Scientist: The target is an HTH LytTR-type domain-containing protein, possibly just one domain of it: QQAPLVTEPAFAYFKTDKRLEQVLFADIEYVEALGDYLRIFLPDRNIVTHLTVKKLLEILPNGLFVRVHRSHIVQLRHIRSMEGNMLRLSSGKELLIGPNYRDEVRNLMKQRLANP

The starting design is a 79-residue minibinder: MLRERIEALIARIERFMASPAFRAFVERAAERGEDPEELIEGFHDALRSARLFAARGELRYVYDYLSDFIEEYVERNEQ

Structure prediction before any mutation:
């Protein structure tokens, strides 16, 4: 039995070309790399920020986000289904699990598997 | 053109799958305890997914995906 965790919402400020944007990490569905920029997908908008995938992964909470492709990061709770190497997200977005990311994705999903 | 390059990568994977090298690759995986049917279906899934995403116009995404797939599973085992 685990004790209840009391946490503050985790967030960061991201520089866009117009302003600083506060982003709650819980609101991130997925992130797409576009050259030197990242597009961060939120429930009703997306933002574009100059940041690397590596740097973003250092900021995001461990165990809640996974890199599924060299250009994509997904929050686990937004993965609605997995069939073969294809993921379907809460928004209906479909992504392929890159071969180099397969073990990490599978391991994280196994940790939450109800029927092992 | 990117579509032609994608088709070339698909063809390379298909040739590998039809080859004795692929059968040896699957047999070695089975000796390590991997499920050969899942491994074979993984290759079929990769090709199916690549064609689906290419048909949607996601050509760069598909090209990168197939290139990585070949590097991981095909390049070292084709010989």
């Amino acid at each position: 039995q685990q004790a209840p965790l009391v946490t503050e919402p985790a967030f960061a400020y991201f520089k866009t070309d117009k302003r600083l944007e506060q982003v709650l990490f819980a609101d991130i569905e997925y992130v797409e790399a576009l050259g030197d920029y990242l597009r961060i997908f939120l429930p009703d908008r997306n933002i574009v920020t100059h940041l690397t995938v590596k740097k973003l992964l250092e900021i995001l909470p461990n165990g809640l986000f996974v890199r599924v492709h060299r250009s994509h990061i997904v929050q686990l709770r937004h993965i609605r289904s997995m069939e073969g190497n294809m993921l379907r997200l809460s928004s209906g977005k479909e992504l392929l699990i890159g071969p180099n990311y397969r073990d990490e994705v599978r391991n994280l999903m196994k940790q939450r598997l109800a029927n092992p | 053109m990117l579509r032609e390059r994608i088709e070339a990568l698909i063809a390379r994977i298909e040739r590998f799958m039809a080859s004795p090298a692929f059968r040896a690759f699957v047999e070695r995986a089975a000796e390590r305890g991997e499920d050969p049917e899942e491994l074979i279906e993984g290759f079929h899934d990769a090709l199916r997914s690549a064609r689906l995403f290419a048909a949607r116009g996601e050509l760069r995404y598909v090209y990168d995906y197939l290139s990585d797939f070949i590097e991981e599973y095909v390049e070292r085992n084709e010989q």

Where do they meet?

Colleague: The binder uses its third and fourth helices. Its F53, Y61 and Y65 gather around L96 on a target strand, while its D68, E72 and Y73 lie against P99 in a target loop. Salt bridges join binder R56 to target E94, and binder D64 and D68 to target R70. All structures and outcomes here are computed predictions, with no binding measurements behind them.

Scientist: Call the best design so far the template, with each mutant made from it and compared with it. What does R56P do?

Colleague: It causes a large predicted loss. Binder R56, in helix 3, pairs with target E94, and the mutant cannot be placed on the target with confidence. Proline removes the charge and probably disturbs the helix too, so either could be responsible.

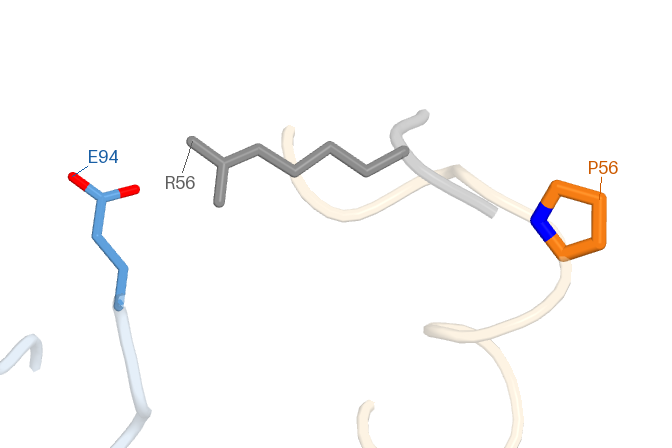
R56P beside target E94, with the old side chain in gray, the new one in orange and the target in blue. Throughout, dashed lines are the polar contacts of just the one model drawn; the description keeps to bonds found in a majority of the models.

Scientist: What about E72P, in helix 4?

Colleague: That mutant is inferior by the score. The glutamate rests against target P99, whereas proline has no lasting contact. Its short ring probably lacks the reach, and it cannot donate a helical backbone hydrogen bond.

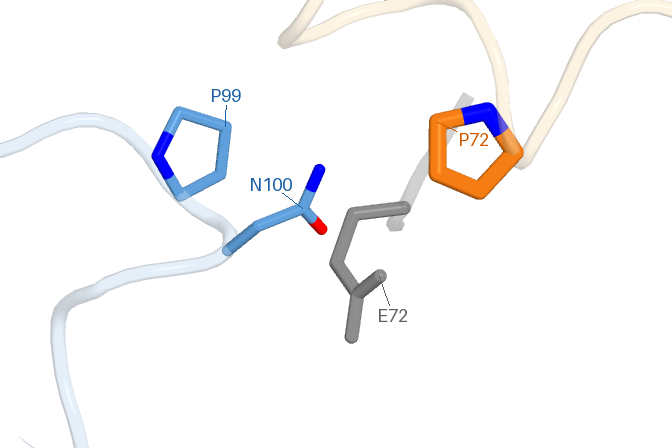
E72P with target P99 and N100.

Scientist: And reversing a charge in helix 3 with E41R?

Colleague: Predicted binding is stronger, so E41R enters the template. Neither side chain touches the target consistently, which leaves the gain unexplained by contacts.

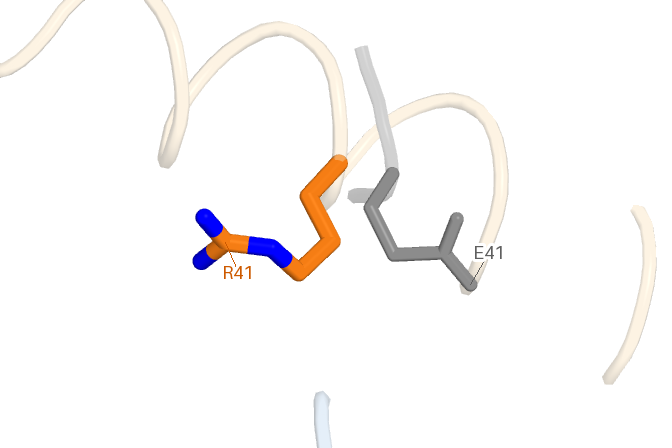
E41R, with no target residue near enough to show.

Scientist: How does D45N compare with that template?

Colleague: It is about level by the score and is not kept. Aspartate and asparagine both just graze target G84 and N85 from helix 3, suggesting that the negative charge matters little here.

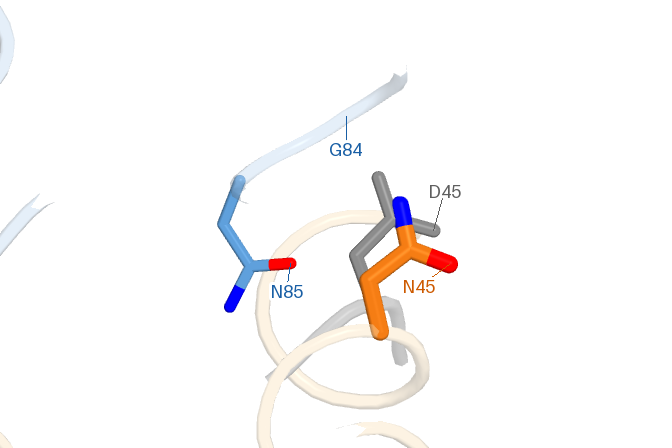
D45N near target G84 and N85.

Scientist: What happens with F69L?

Colleague: Predicted binding is much weaker. In helix 4, leucine settles against target P99, which phenylalanine only brushes, but other contacts rearrange. Binder Y61 trades target H69 for L95, and binder Y65 picks up H69. Binder S49 loses a hydrogen bond to target N85, and binder D64 stops packing against target R70. The larger ring may help hold these interface residues in position.

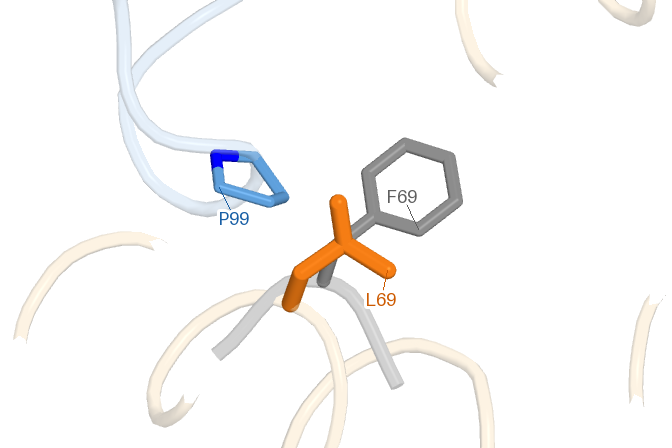
F69L beside target P99.

Scientist: And R48L, in helix 3?

Colleague: It is far inferior by the score. Neither residue keeps a contact with the target, although binder Y65 comes away from target P99. Leucine removes a charge and adds hydrophobic surface, but the contacts do not account for so large an effect.

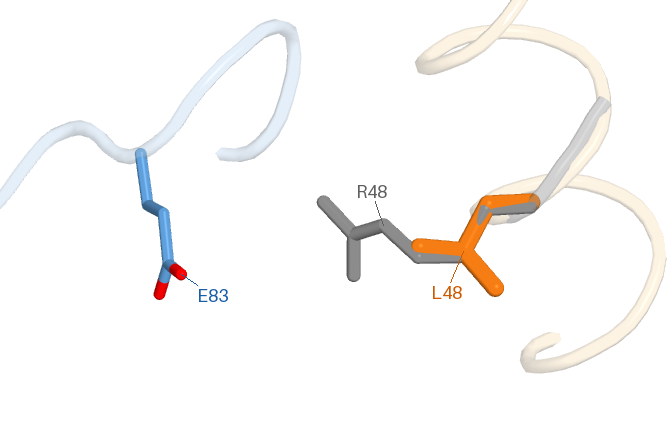
R48L with target E83.

Scientist: What does Y61H do in helix 4?

Colleague: It brings a predicted gain and joins E41R in the template. Tyrosine lies against target H69, H72 and L96 and hydrogen-bonds to the L96 backbone. Histidine keeps that bond, nestles against target H69, L95 and L96, and adds hydrogen bonding to H69, including a backbone bond. The smaller ring, whose nitrogens can donate or accept, seems to suit this partly polar spot.

Elsewhere, binder S49 now meets target M86 and binder Y65 meets target I97, although the salt bridge from binder D64 to target R70 is lost.

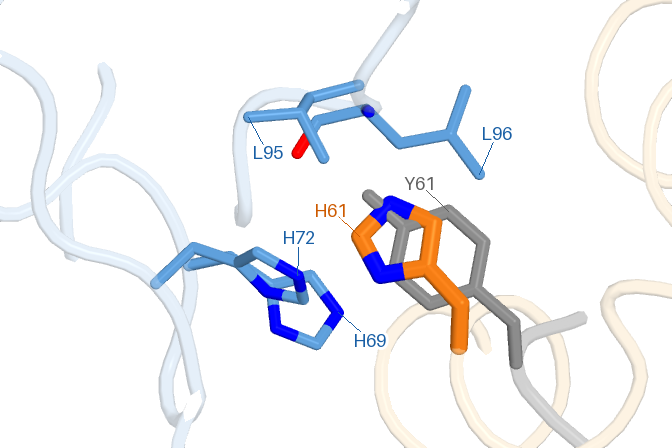
Y61H among target H69, H72, L95 and L96.

Scientist: How does L47V fare?

Colleague: Predicted binding is essentially unchanged, and the template keeps leucine. Neither residue at this helix 3 position holds on to the target, and the binder appears to tolerate the smaller side chain.

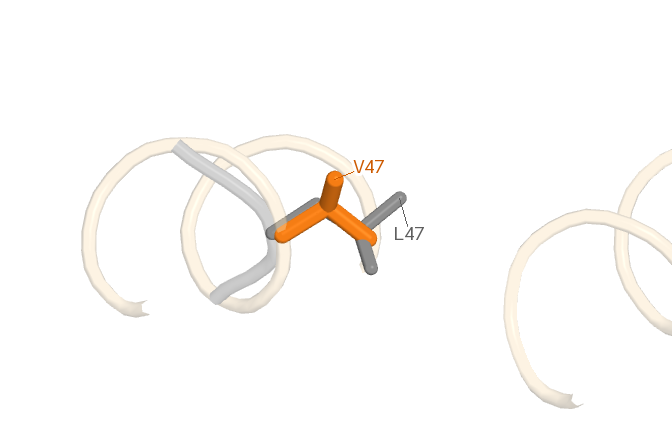
L47V, with no target residue close enough to draw.

Scientist: What about H61P?

Colleague: That is a predicted loss. Proline retains a backbone hydrogen bond with target H69 and touches target H72, but gives up histidine's other hydrogen bonds and its packing against H69, L95 and L96. Farther away, binder E38 loses a salt bridge to target R102, and binder E72 and Y73 leave target P99. The histidine side chain thus seems to help seat the whole binder.

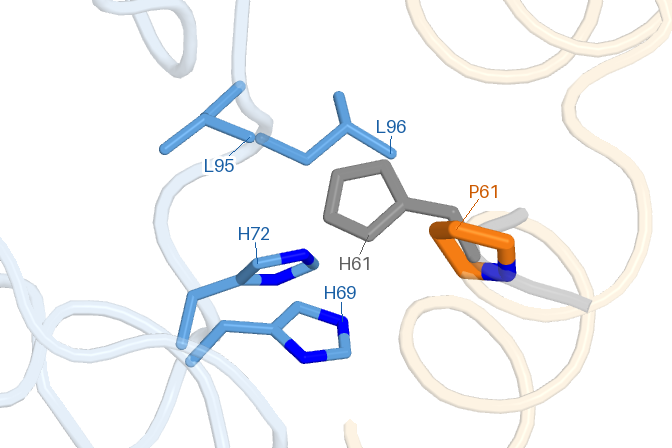
H61P with target H69, H72, L95 and L96.

Scientist: F53Y adds a hydroxyl in helix 3. What follows?

Colleague: Much weaker predicted binding. Binder F53 covers target M86, E94, L95 and L96, and with tyrosine no reliable bound arrangement emerges. This largely nonpolar strand surface may offer the hydroxyl neither room nor a hydrogen-bond partner.

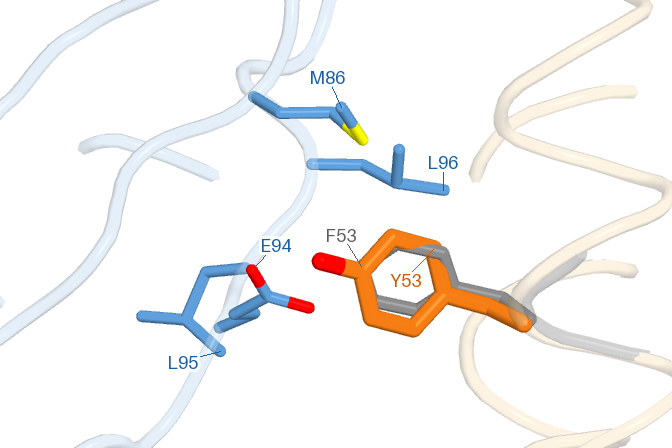
F53Y against target M86, E94, L95 and L96.

Scientist: And Y65F, which takes a hydroxyl off helix 4?

Colleague: The mutant is inferior by the score. Phenylalanine still lies along target L96, I97, G98 and P99, but cannot make tyrosine's hydrogen bond to target N85. Binder S49 also loses its bond to N85, and binder E38 its salt bridges to target R102 and R106. The hydroxyl probably helps fix the alignment that these polar contacts need.

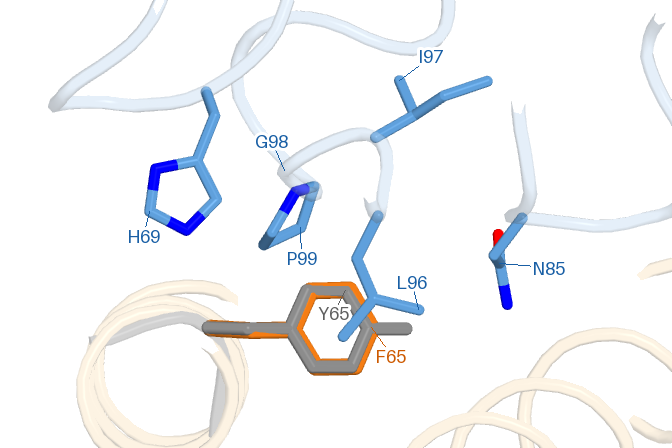
Y65F with target H69, N85, L96, I97, G98 and P99.

Scientist: What about Y65Q at the same position?

Colleague: The predicted loss is large, and the binder's position on the target becomes uncertain. Glutamine can form hydrogen bonds, but lacks the broad ring that spans target L96 to P99. Taken with Y65F, this suggests that the ring supplies the main packing and the hydroxyl adds to it.

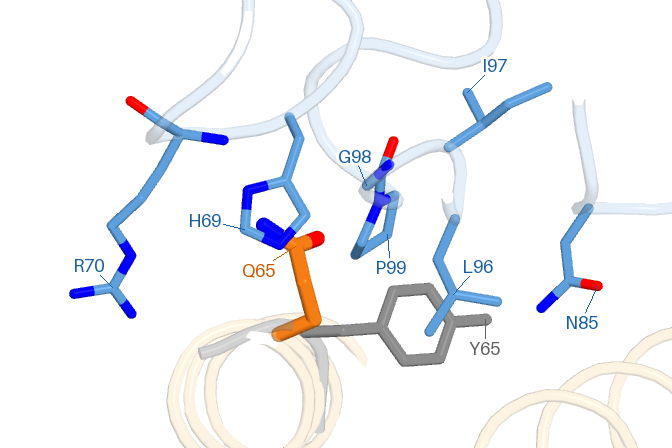
Y65Q with target H69, R70, N85 and L96 through P99.

Scientist: How do R56Q and H61L do together?

Colleague: They are far inferior by the score, with no dependable model of the complex. Glutamine lacks the charge that pairs binder R56 with target E94, and leucine's side chain cannot hydrogen-bond as binder H61 does around target H69 and L96. Either mutation, or both, could be the cause.

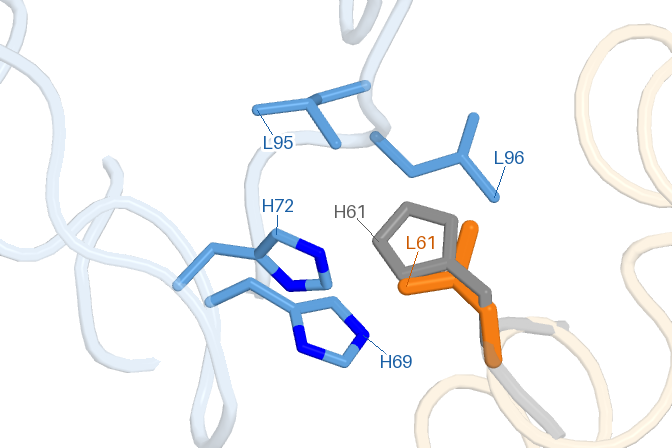
H61L, one of the paired mutations, with target H69, H72, L95 and L96.

Scientist: And R48Y with F53M, both in helix 3?

Colleague: Predicted binding is far weaker, and the mutant finds no convincing placement. In the template, R48 only skims target M86, while F53 packs against target M86 and E94 through L96. Flexible methionine may be a poor substitute for a flat ring, but R48L also fares badly alone, so the loss cannot be assigned to F53M.

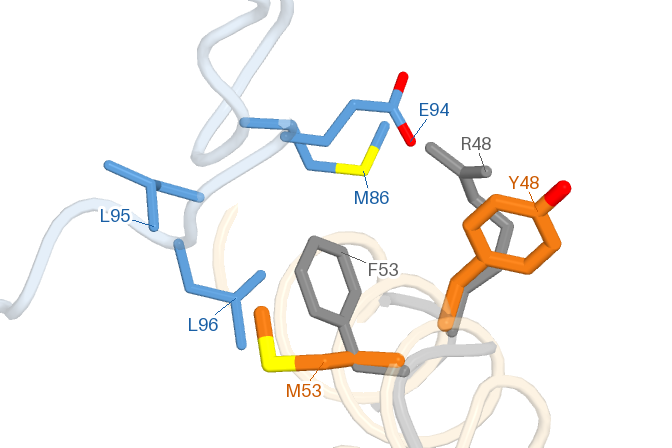
R48Y and F53M with target M86, E94, L95 and L96.

Scientist: What about D64E with E72K, both in helix 4?

Colleague: This mutant is superior by the score, and both mutations pass into the template. Binder D64 only rests against target R70. E64 lies against both H69 and R70, makes a backbone hydrogen bond with R70 and hydrogen-bonds to target S71. Binder K72 preserves the packing against target P99 and adds a hydrogen bond to its backbone, while binder Y73 loses touch with P99.

Glutamate's extra reach and lysine's ability to donate to a carbonyl are both plausible contributors, but neither mutation appears alone.

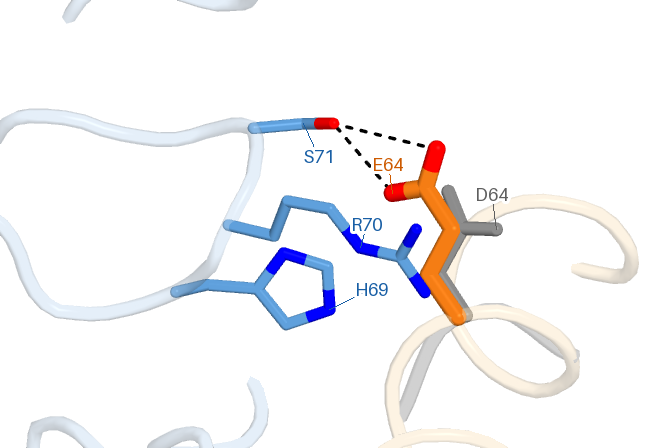
D64E, one of the paired mutations, with target H69, R70 and S71.

Scientist: What comes of E38K with R56N?

Colleague: A large predicted loss. In helix 3 of the template, E38 pairs with target R102 and R106, and R56 with target E94. In the mutant the binder shifts: K38 merely grazes target H50, N56 has no stable partner, and K72 loses its hydrogen bond to target P99. Lysine may be repelled by the arginines, and asparagine is short and neutral, though their effects cannot be separated.

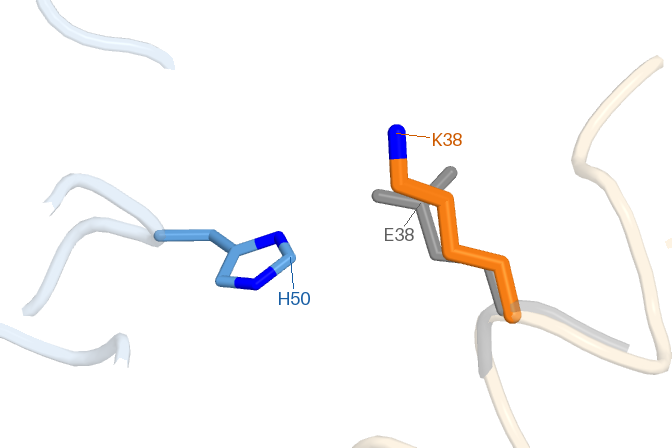
E38K, one of the paired mutations, with target H50.

Scientist: How about E64T with D68Y?

Colleague: That pair is far inferior by the score, and no trustworthy binding mode is found. Binder E64 engages target H69, R70 and S71, while binder D68 forms a salt bridge with R70 and touches target P99. The mutations remove both negative charges beside that arginine, and the short threonine and bulky tyrosine may also fit poorly.

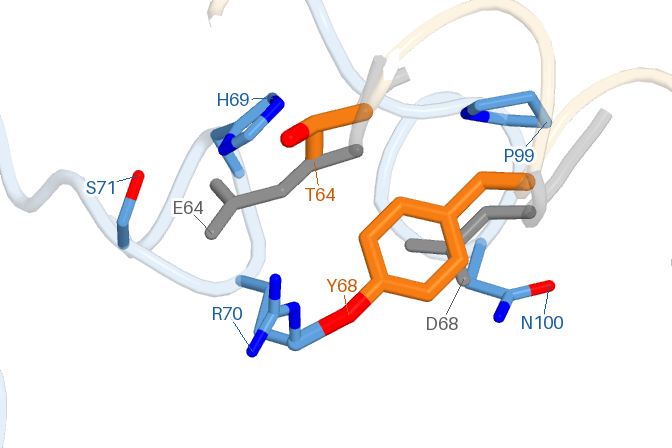
E64T and D68Y with target H69, R70, S71, P99 and N100.

Scientist: And E58A with V62R?

Colleague: Predicted binding is much weaker, with the complex left poorly defined. Alanine removes the carboxylate that links binder E58, in a loop, to target K93. Binder V62, in helix 4, lightly touches target L96, so arginine may crowd that nonpolar area with a long, charged side chain. Which matters more is unresolved.

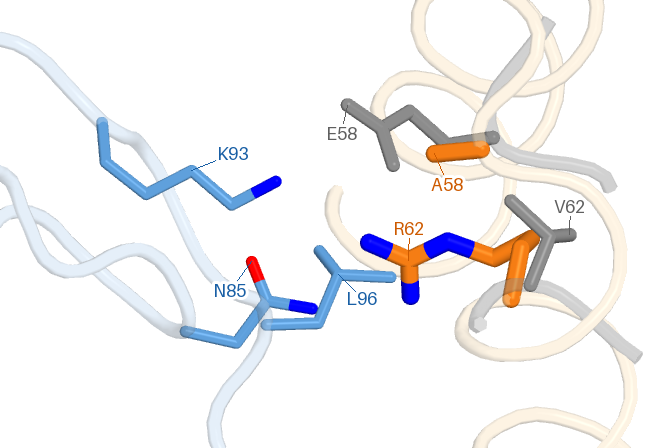
E58A and V62R with target N85, K93 and L96.

Scientist: What does E64D with D68F do?

Colleague: It gives a large predicted loss, and the binder cannot be positioned reliably. Aspartate shortens the side chain that reaches target H69 and S71, and phenylalanine cannot form D68's salt bridge with target R70. Earlier templates accommodate D64, which casts suspicion on D68F, although it is not isolated here.

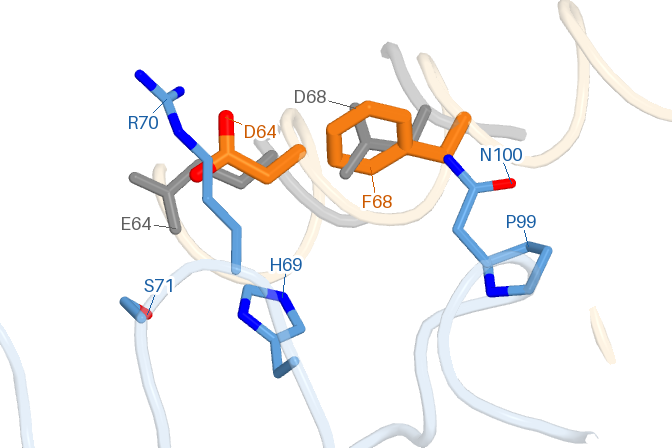
E64D and D68F with target H69, R70, S71, P99 and N100.

Scientist: Which design is best overall?

Colleague: The one carrying E41R, Y61H, D64E and E72K. It is far superior to the start by the score, and its interface is predicted with confidence. Its sequence is: MLRERIEALIARIERFMASPAFRAFVERAAERGEDPEELIRGFHDALRSARLFAARGELRHVYEYLSDFIEKYVERNEQ

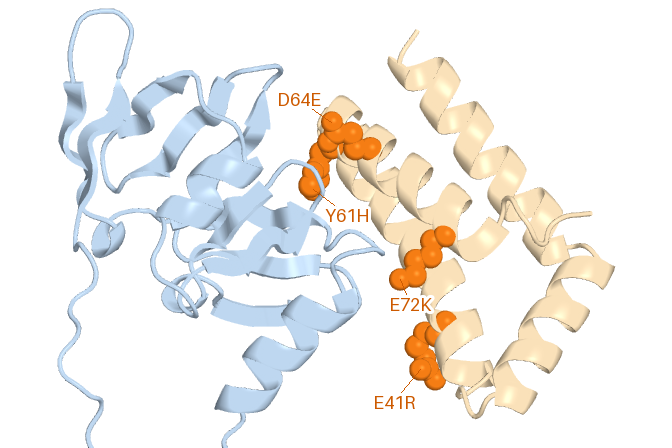
The whole final complex, with the target pale blue, the binder pale orange and the side chains changed from the start as orange spheres.

Scientist: So what does this target want from a binder?

Colleague: The predictions favor three rings around target L96, each with its own chemistry. They prefer phenylalanine at binder position 53 for the surface around target M86 and L95, histidine at 61 for hydrogen bonds to target H69 and the L96 backbone, and tyrosine at 65 to cover target L96 through P99 while bonding to N85. Binder S49 also bonds to N85.

Around that center, they favor complementary charges: binder E38 toward target R102 and R106, binder R56 toward target E94, binder E58 toward target K93, and binder D68 toward target R70. Binder E64 and K72 are favored together, reaching target S71 and the P99 backbone respectively. Much of this evidence comes from paired mutations, so individual contributions are less certain. Binder R41, R48 and F69 are also preferred over the alternatives seen, despite little direct contact.

The predictions argue against proline in the contacting helices, a hydroxyl on the ring at 53, losing the ring or hydroxyl at 65, and removing or reversing the charges that pair with the target.